The binder covers a surface of the target, a YdhG-like domain-containing protein from Oceanobacillus, that runs from the N-terminal tail along a helix to nearby loops and a strand. This surface mixes hydrophobic side chains with polar groups and exposed backbone.

Target sequence: MASKLTFETIDEYISQFPNDIQEKLNTLRAIIKDAAPAAQEKISYQMPTFALKGNLIHFAAYKHHIGLYPGASGVAAFEKELAGYKTSKGTVQIPIEEQLPSELIGKIVKFKVDENMNKAEARRKR

Starting binder, a nanobody of 113 residues: DVQLVESGGGLVQPGGSLRLSCAASESDFFIGTMAWYRQGPGEQRELVAVIMYNGRARYADSVKGRFTISRDNAKNMVYLLMSNLRPEDTAVYYCNRLGPGPWGQGTQVTVSS

Predicted complex (target, then binder):
């Protein structure tokens, strides 16, 4: 009998946390869904992931922040708006006690959708 | 950078027990599913046990019923209680979040008579 040790769904990932963290993660999930309604949910790198013609964004819970992973292009494109957050090449840290910047997250997701659509179109025309 | 430090390994006879510990060096640590992995001589690293933040655990078939994973979220600690140890449990044991590296130094467990 094989046992499965890994997550299969974003629901399973979120269910492990206390209610306040679940609520924040489900709010984030909803912001992303609203910005990319055609995206599919999956688990990648053992993290919640949204994908549409490639990965759009990942997220994960940390002790004191939510990690948002729009990738290097997403962070670079919104450097000015992200100035108040800790960032690295492909990551943004949103303090757990702060309200999620829903409009900014939505813009980042829409940028990633457009980027993926352009990459897919370029591959078709090569 | 957050480092995880594994400890508690050692030399033990077949049928013996050991308790491994995993400590995070920083307070802002990943809080999702944590895992113990092991790598035996000449083998690939394998997943042994996982524990969710809420304490639910899953085990590889090879250790089920003999190993118990636990965690203390307030102290950022993860543990592996290994019982009824067998020679095939000999390996370097690593603690990490569920996923790819980076990896710490690990702690050596040797089961030998």
């Amino acid at each position: 009998m094989a046992s499965k040790l890994t997550f299969e769904t974003i629901d399973e990932y979120i269910s492990q946390f206390p209610n306040d963290i679940q609520e924040k993660l489900n709010t984030l999930r909803a912001i992303i869904k609203d910005a990319a309604p055609a995206a599919q949910e999956k688990i990648s790198y053992q993290m919640p992931t949204f994908a549409l013609k490639g990965n759009l964004i990942h997220f994960a819970a940390y002790k004191h922040h939510i990690g948002l992973y729009p990738g290097a292009s997403g962070v670079a494109a919104f450097e000015k708006e992200l100035a108040g957050y800790k960032t690295s090449k492909g990551t943004v840290q949103i303090p757990i006690e702060e309200q999620l910047p829903s409009e900014l997250i939505g813009k980042i997701v829409k940028f990633k959708v457009d980027e993926n659509m352009n990459k897919a179109e370029a591959r078709r025309k090569r | 950078d957050v480092q995880l430090v594994e400890s508690g390994g050692g030399l033990v006879q077949p049928g013996g027990s050991l308790r491994l510990s995993c400590a995070a060096s920083e307070s802002d640590f990943f809080i999702g599913t944590m895992a113990w992995y092991r790598q035996g001589p000449g083998e690939q690293r394998e997943l042994v046990a996982v524990i969710m933040y809420n304490g639910r655990a899953r085990y590889a078939d090879s250790v089920k019923g003999r190993f118990t994973i636990s965690r203390d979220n307030a102290k950022n600690m993860v543990y592996l209680l290994m019982s009824n140890l067998r020679p095939e449990d000999t390996a370097v044991y690593y603690c990490n979040r569920l996923g790819p590296g980076p990896w710490g130094q690990g702690t050596q467990v040797t089961v030998s008579s």

Residues are numbered sequentially along each chain, without an antibody numbering scheme, and every edit is made in the binder. All structures and outcomes here come from computation, and no affinity is measured.

## Mutant 1: I31F

In CDR1, I31 packs against target F17, A61, Y62 and K63 and forms a backbone hydrogen bond with A61. With phenylalanine in its place, predicted affinity increases, and I31F enters the running best.

F31 touches the same four residues, and its larger ring probably fills this partly aromatic patch better. The gain comes despite the loss of the A61 bond and of binder D28's hydrogen bonds to target H64 and H65. D28 now rests against target K63.

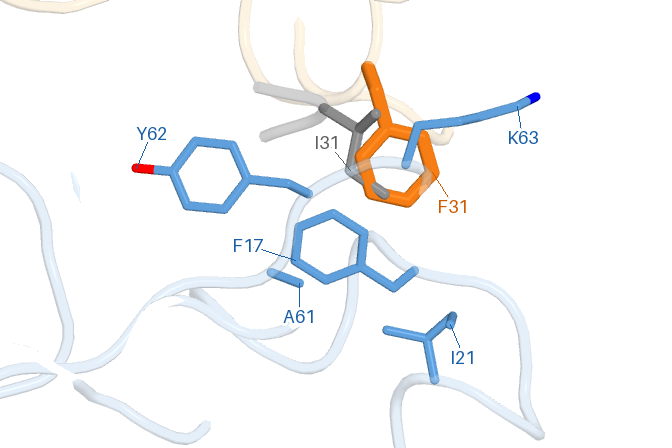
I31F beside target F17, A61, Y62 and K63, with the old side chain gray, the new one orange and target residues blue. In every panel, a dashed line is a polar contact in that particular model; some don't hold up in repeat predictions, and the text doesn't count them.

## Mutant 2: M52F

M52F replaces a CDR2 methionine that lies against target F7, E12 and Q16. Predicted affinity is essentially unchanged, so methionine stays.

The ring keeps those partners and adds target T6, while binder L98 loses contact with target F7. One contact may simply offset the other.

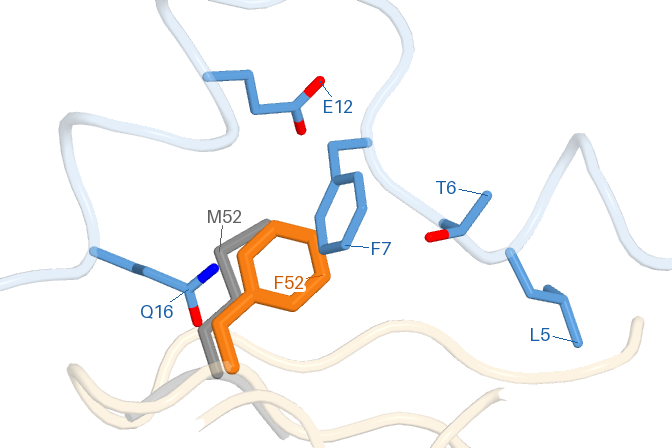
M52F with target T6, F7, E12 and Q16.

## Mutant 3: N54T

N54, also in CDR2, packs on target Q16, and their backbones share a hydrogen bond. Changing it to threonine is expected to reduce affinity sharply.

T54 only grazes target Q16, F17 and P18. Binder N54's backbone bond is gone, as is the one from Y53 to Q16, although binder T33 gains one. Asparagine readily adopts turn conformations that are difficult for β-branched threonine, so the edit may distort the loop.

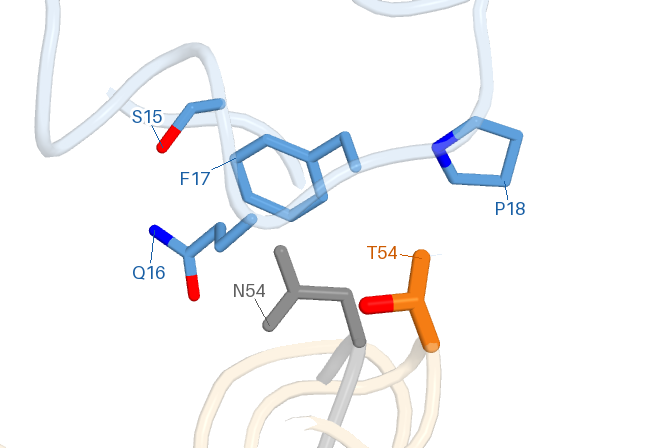
N54T near target S15, Q16, F17 and P18.

## Mutant 4: T33A

T33A shortens a CDR1 side chain that touches target F7 and hydrogen-bonds to target Q16. The mutant is expected to be a stronger binder and becomes the running best, carrying both I31F and T33A.

A33 still meets F7 and bonds to Q16 through its backbone, while binder M52 loses target E12 and Q16. The hydroxyl appears dispensable, and a smaller residue may let the backbone settle more comfortably against Q16.

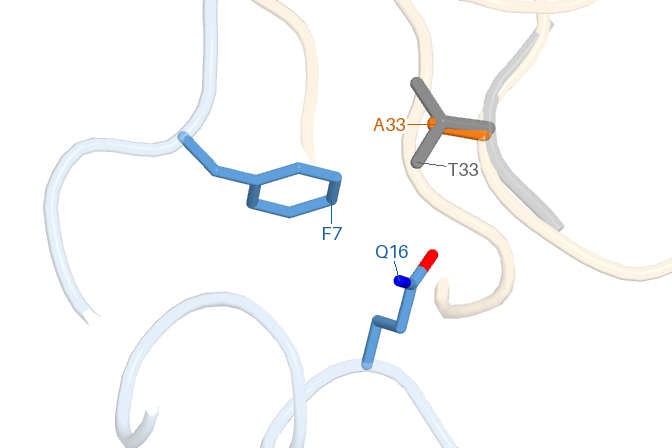
T33A with target F7 and Q16.

## Mutant 5: G99L

G99 in CDR3 has no lasting contact with the target. Substituting leucine leaves predicted affinity about where it was, and glycine is retained.

L99 reaches target Q46, but binder A33 loses its bond to target Q16. The added packing seems to bring no net benefit.

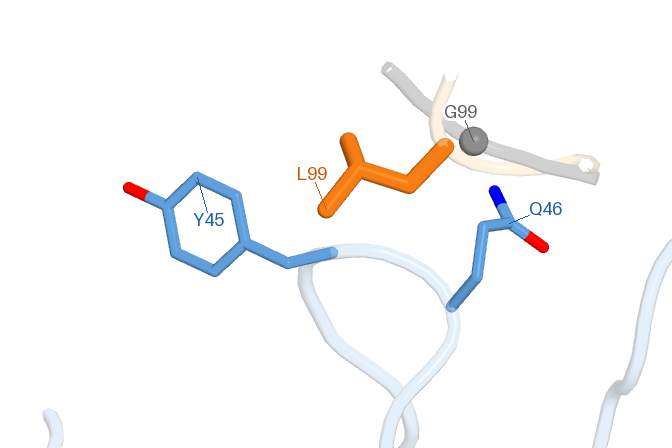
G99L near target Y45 and Q46.

## Mutant 6: R58K

In CDR2, R58 packs on target L5, hydrogen-bonds to the backbone of target T6 and forms a salt bridge with target E12. R58K is expected to have little effect on affinity, and the running best keeps arginine.

Lysine reproduces all three interactions, probably because it too places a positive charge at the end of a long, flexible chain.

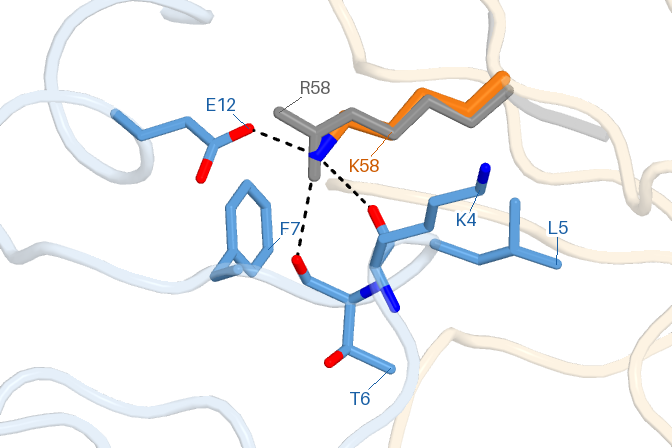
R58K with target L5, T6 and E12.

## Mutant 7: L98A

L98A trims a CDR3 leucine that sits against target T6, F7 and Q46. Predicted affinity decreases steeply.

Alanine loses F7 and only brushes the other two. Binder M52 regains target E12 and Q16, but this apparently cannot replace the hydrophobic surface that leucine buries.

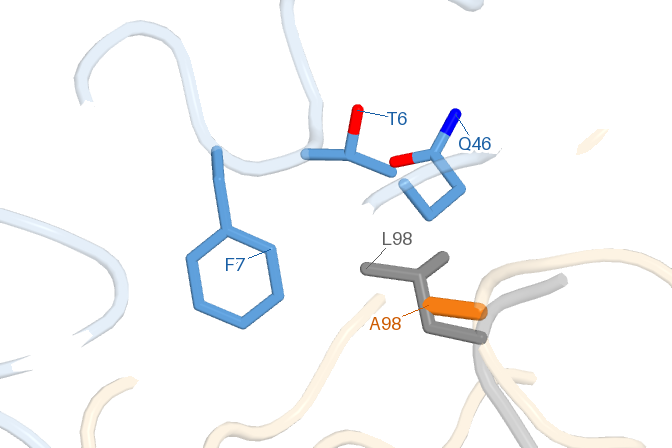
L98A with target T6, F7 and Q46.

## Mutant 8: Y59E

Y59 of CDR2 only skims target S3 and L5. With glutamate here, the mutant is expected to bind about as well as the running best, and the edit is not kept.

E59 retains a faint contact with L5. The position probably lies too far toward the rim for its ring or charge to matter much.

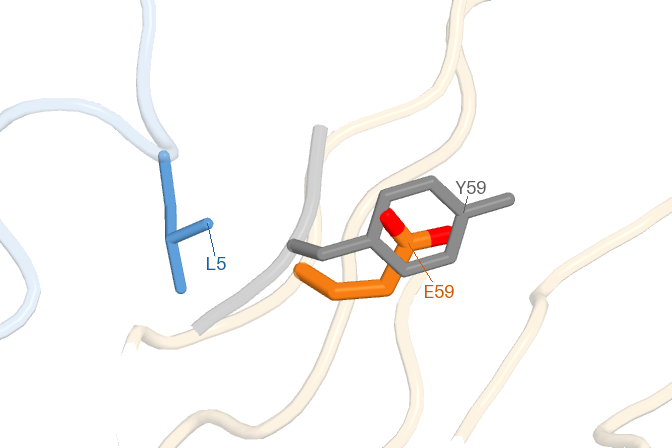
Y59E beside target L5.

## Mutant 9: F31E

F31E puts an acid in place of the ring that packs on target F17, A61, Y62 and K63. The result is expected to be a far weaker binder.

No reliable binding pose emerges, so new contacts cannot be assigned. Burying a carboxylate in this largely nonpolar patch would plausibly be costly, even with K63 nearby.

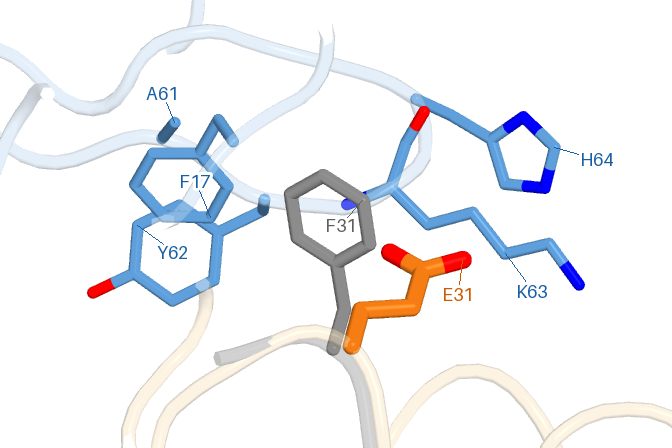
F31E laid onto the earlier design's pose, near target F17, A61, Y62 and K63.

## Mutant 10: G32L

G32 in CDR1 makes only glancing contact with target Q16 and F17. Replacing it with leucine is expected to reduce affinity greatly.

L32 packs on target Y62, but binder A33 and N54 lose their backbone bonds to target Q16, and binder D28 leaves target K63. The added bulk likely pushes the loops out of position.

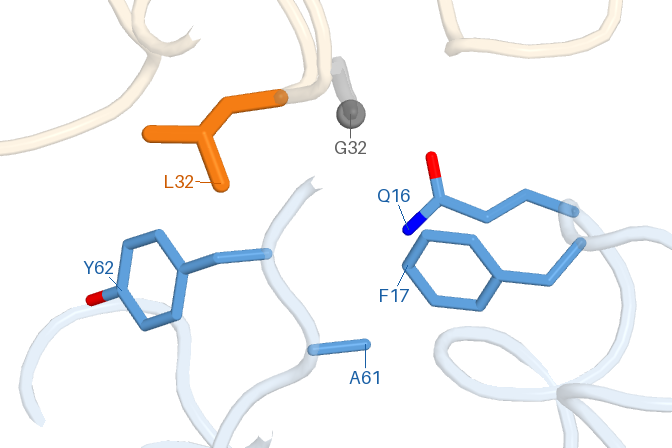
G32L with target Q16, F17, A61 and Y62.

## Mutant 11: Y53A

Y53 in CDR2 covers target Q16, F17 and P18, and its backbone hydrogen-bonds to Q16. When it becomes alanine, predicted affinity decreases.

A53 keeps the bond and touches Q16 and F17, but no longer reaches P18. Binder A33 also loses its bond to Q16. Aromatic rings pack well on proline, so the missing ring is a likely cause.

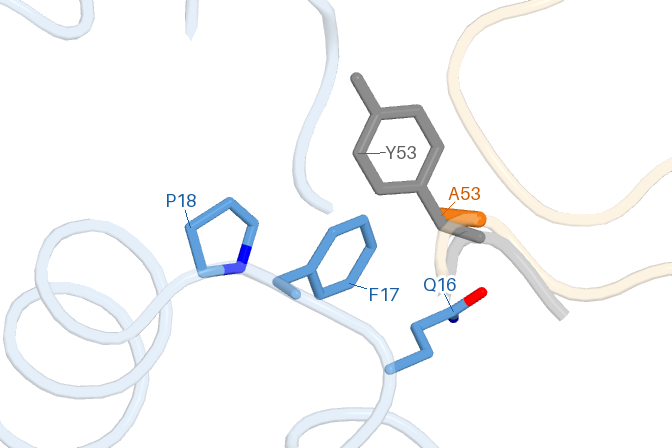
Y53A with target Q16, F17 and P18.

## Mutant 12: F31Q

F31Q offers target F17, A61, Y62 and K63 a neutral amide in place of the phenyl ring they contact. A large decrease in affinity is predicted.

As with glutamate, the binder cannot be placed with confidence. Since glutamine is uncharged, the shared problem is probably polarity and lost hydrophobic packing, rather than charge alone.

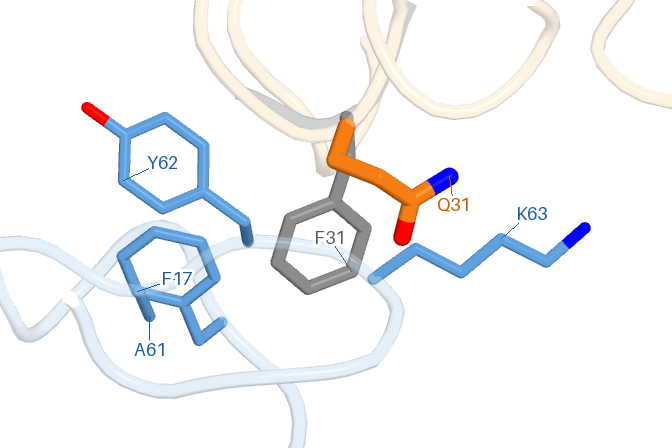
F31Q near target F17, A61, Y62 and K63.

## Mutant 13: R58H

R58H substitutes histidine for the arginine that engages target L5, T6 and E12. This mutant is expected to be a much weaker binder.

H58 packs on target K4 and L5 and bonds to the K4 backbone, but the T6 bond and E12 salt bridge disappear. Shorter and mostly neutral, histidine seems unable to do what arginine and lysine do.

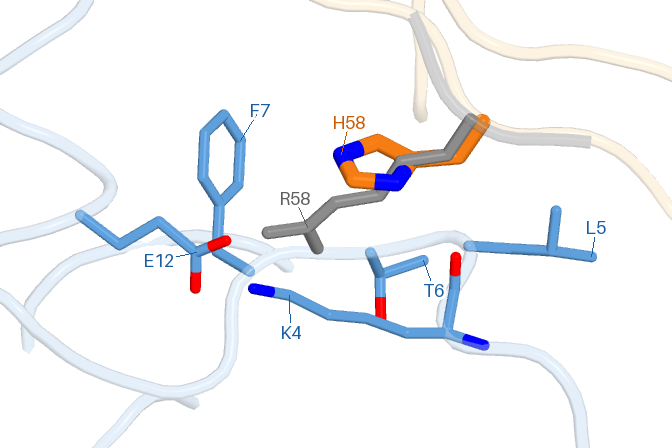
R58H with target K4, L5, T6 and E12.

## Mutant 14: R58V

R58V places a small hydrophobic residue where arginine contacts target L5, T6 and E12. The edit is expected to reduce affinity.

Valine keeps only the packing on L5, which again suggests that the two polar interactions matter. The contacts do not explain why valine costs less than histidine.

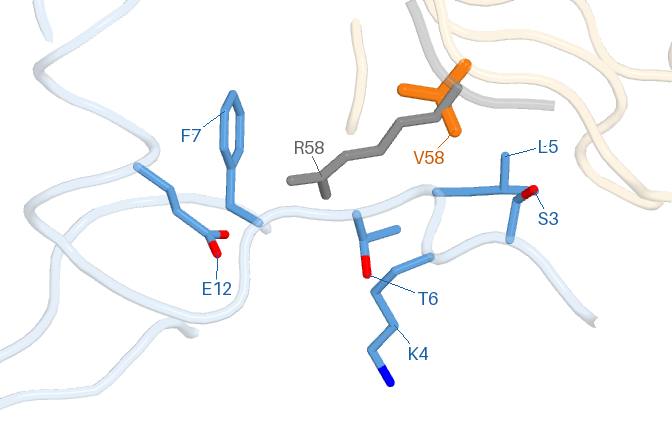
R58V with target L5, T6 and E12.

## Mutant 15: G32Q

G32Q adds a polar side chain at the glycine that lightly touches target Q16 and F17. Predicted affinity decreases, though less than with leucine.

Q32 grazes target A61 and Y62, and binder R56 gains a hydrogen bond to target S15, but the bond from binder A33 to Q16 is lost. Both replacements suggest that this position needs glycine's small size or backbone freedom.

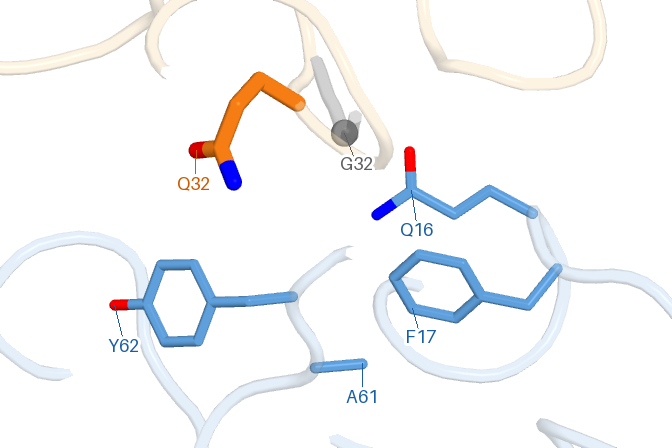
G32Q with target Q16, F17, A61 and Y62.

## Mutant 16: Y53S

Y53S keeps a hydroxyl but removes the ring that lies over target Q16, F17 and P18. It is expected to yield a much weaker binder.

Like alanine, serine holds Q16 and F17 but loses P18, and a new contact between binder P100 and target Y45 does not compensate. Serine's polarity may explain the larger penalty, though the contacts do not settle this.

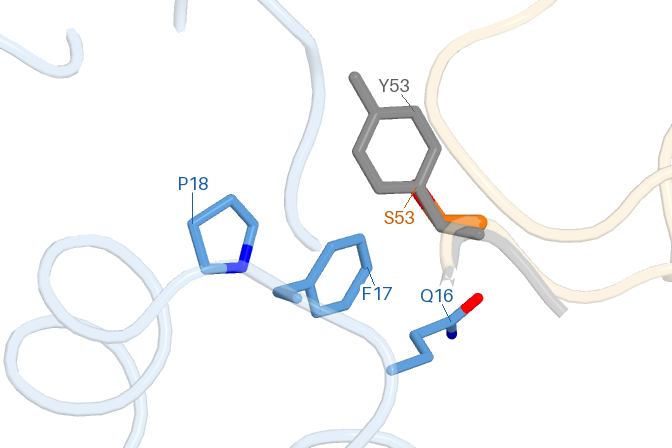
Y53S with target Q16, F17 and P18.

## What the target wants

The overall best is mutant 4, which carries I31F and T33A. Its predicted affinity is far higher than that of the starting design, and its interface is modelled with moderate confidence.

Final sequence: DVQLVESGGGLVQPGGSLRLSCAASESDFFFGAMAWYRQGPGEQRELVAVIMYNGRARYADSVKGRFTISRDNAKNMVYLLMSNLRPEDTAVYYCNRLGPGPWGQGTQVTVSS

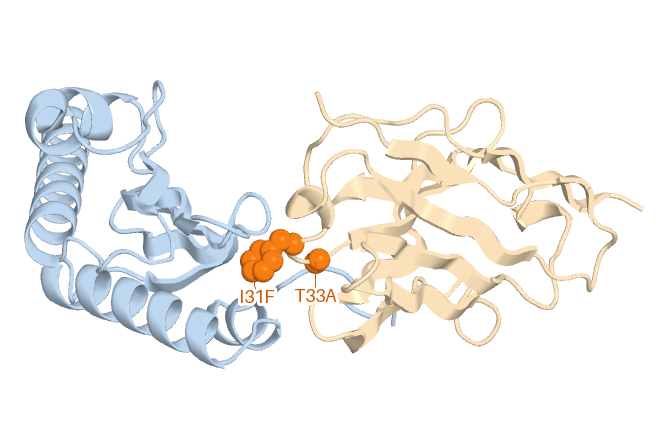
The final complex, with the target pale blue, the binder pale orange and side chains that differ from the start as orange spheres.

The predictions favor three hydrophobic anchors on the binder: F31 against target F17, A61, Y62 and K63; Y53 over target Q16, F17 and P18; and L98 against target T6, F7 and Q46. They also favor arginine or lysine at binder position 58, reaching the target's T6 backbone and E12. Around target Q16, they prefer glycine at binder position 32, alanine at 33 and asparagine at 54, an arrangement that supports backbone hydrogen bonds.

Binder positions 52, 59 and 99 tolerate the substitutions tried, without predicted gain. The changes to avoid, according to these predictions, are polar side chains at 31, bulk at 32, small residues at 53 or 98, threonine at 54 and loss of the long, positively charged side chain at 58.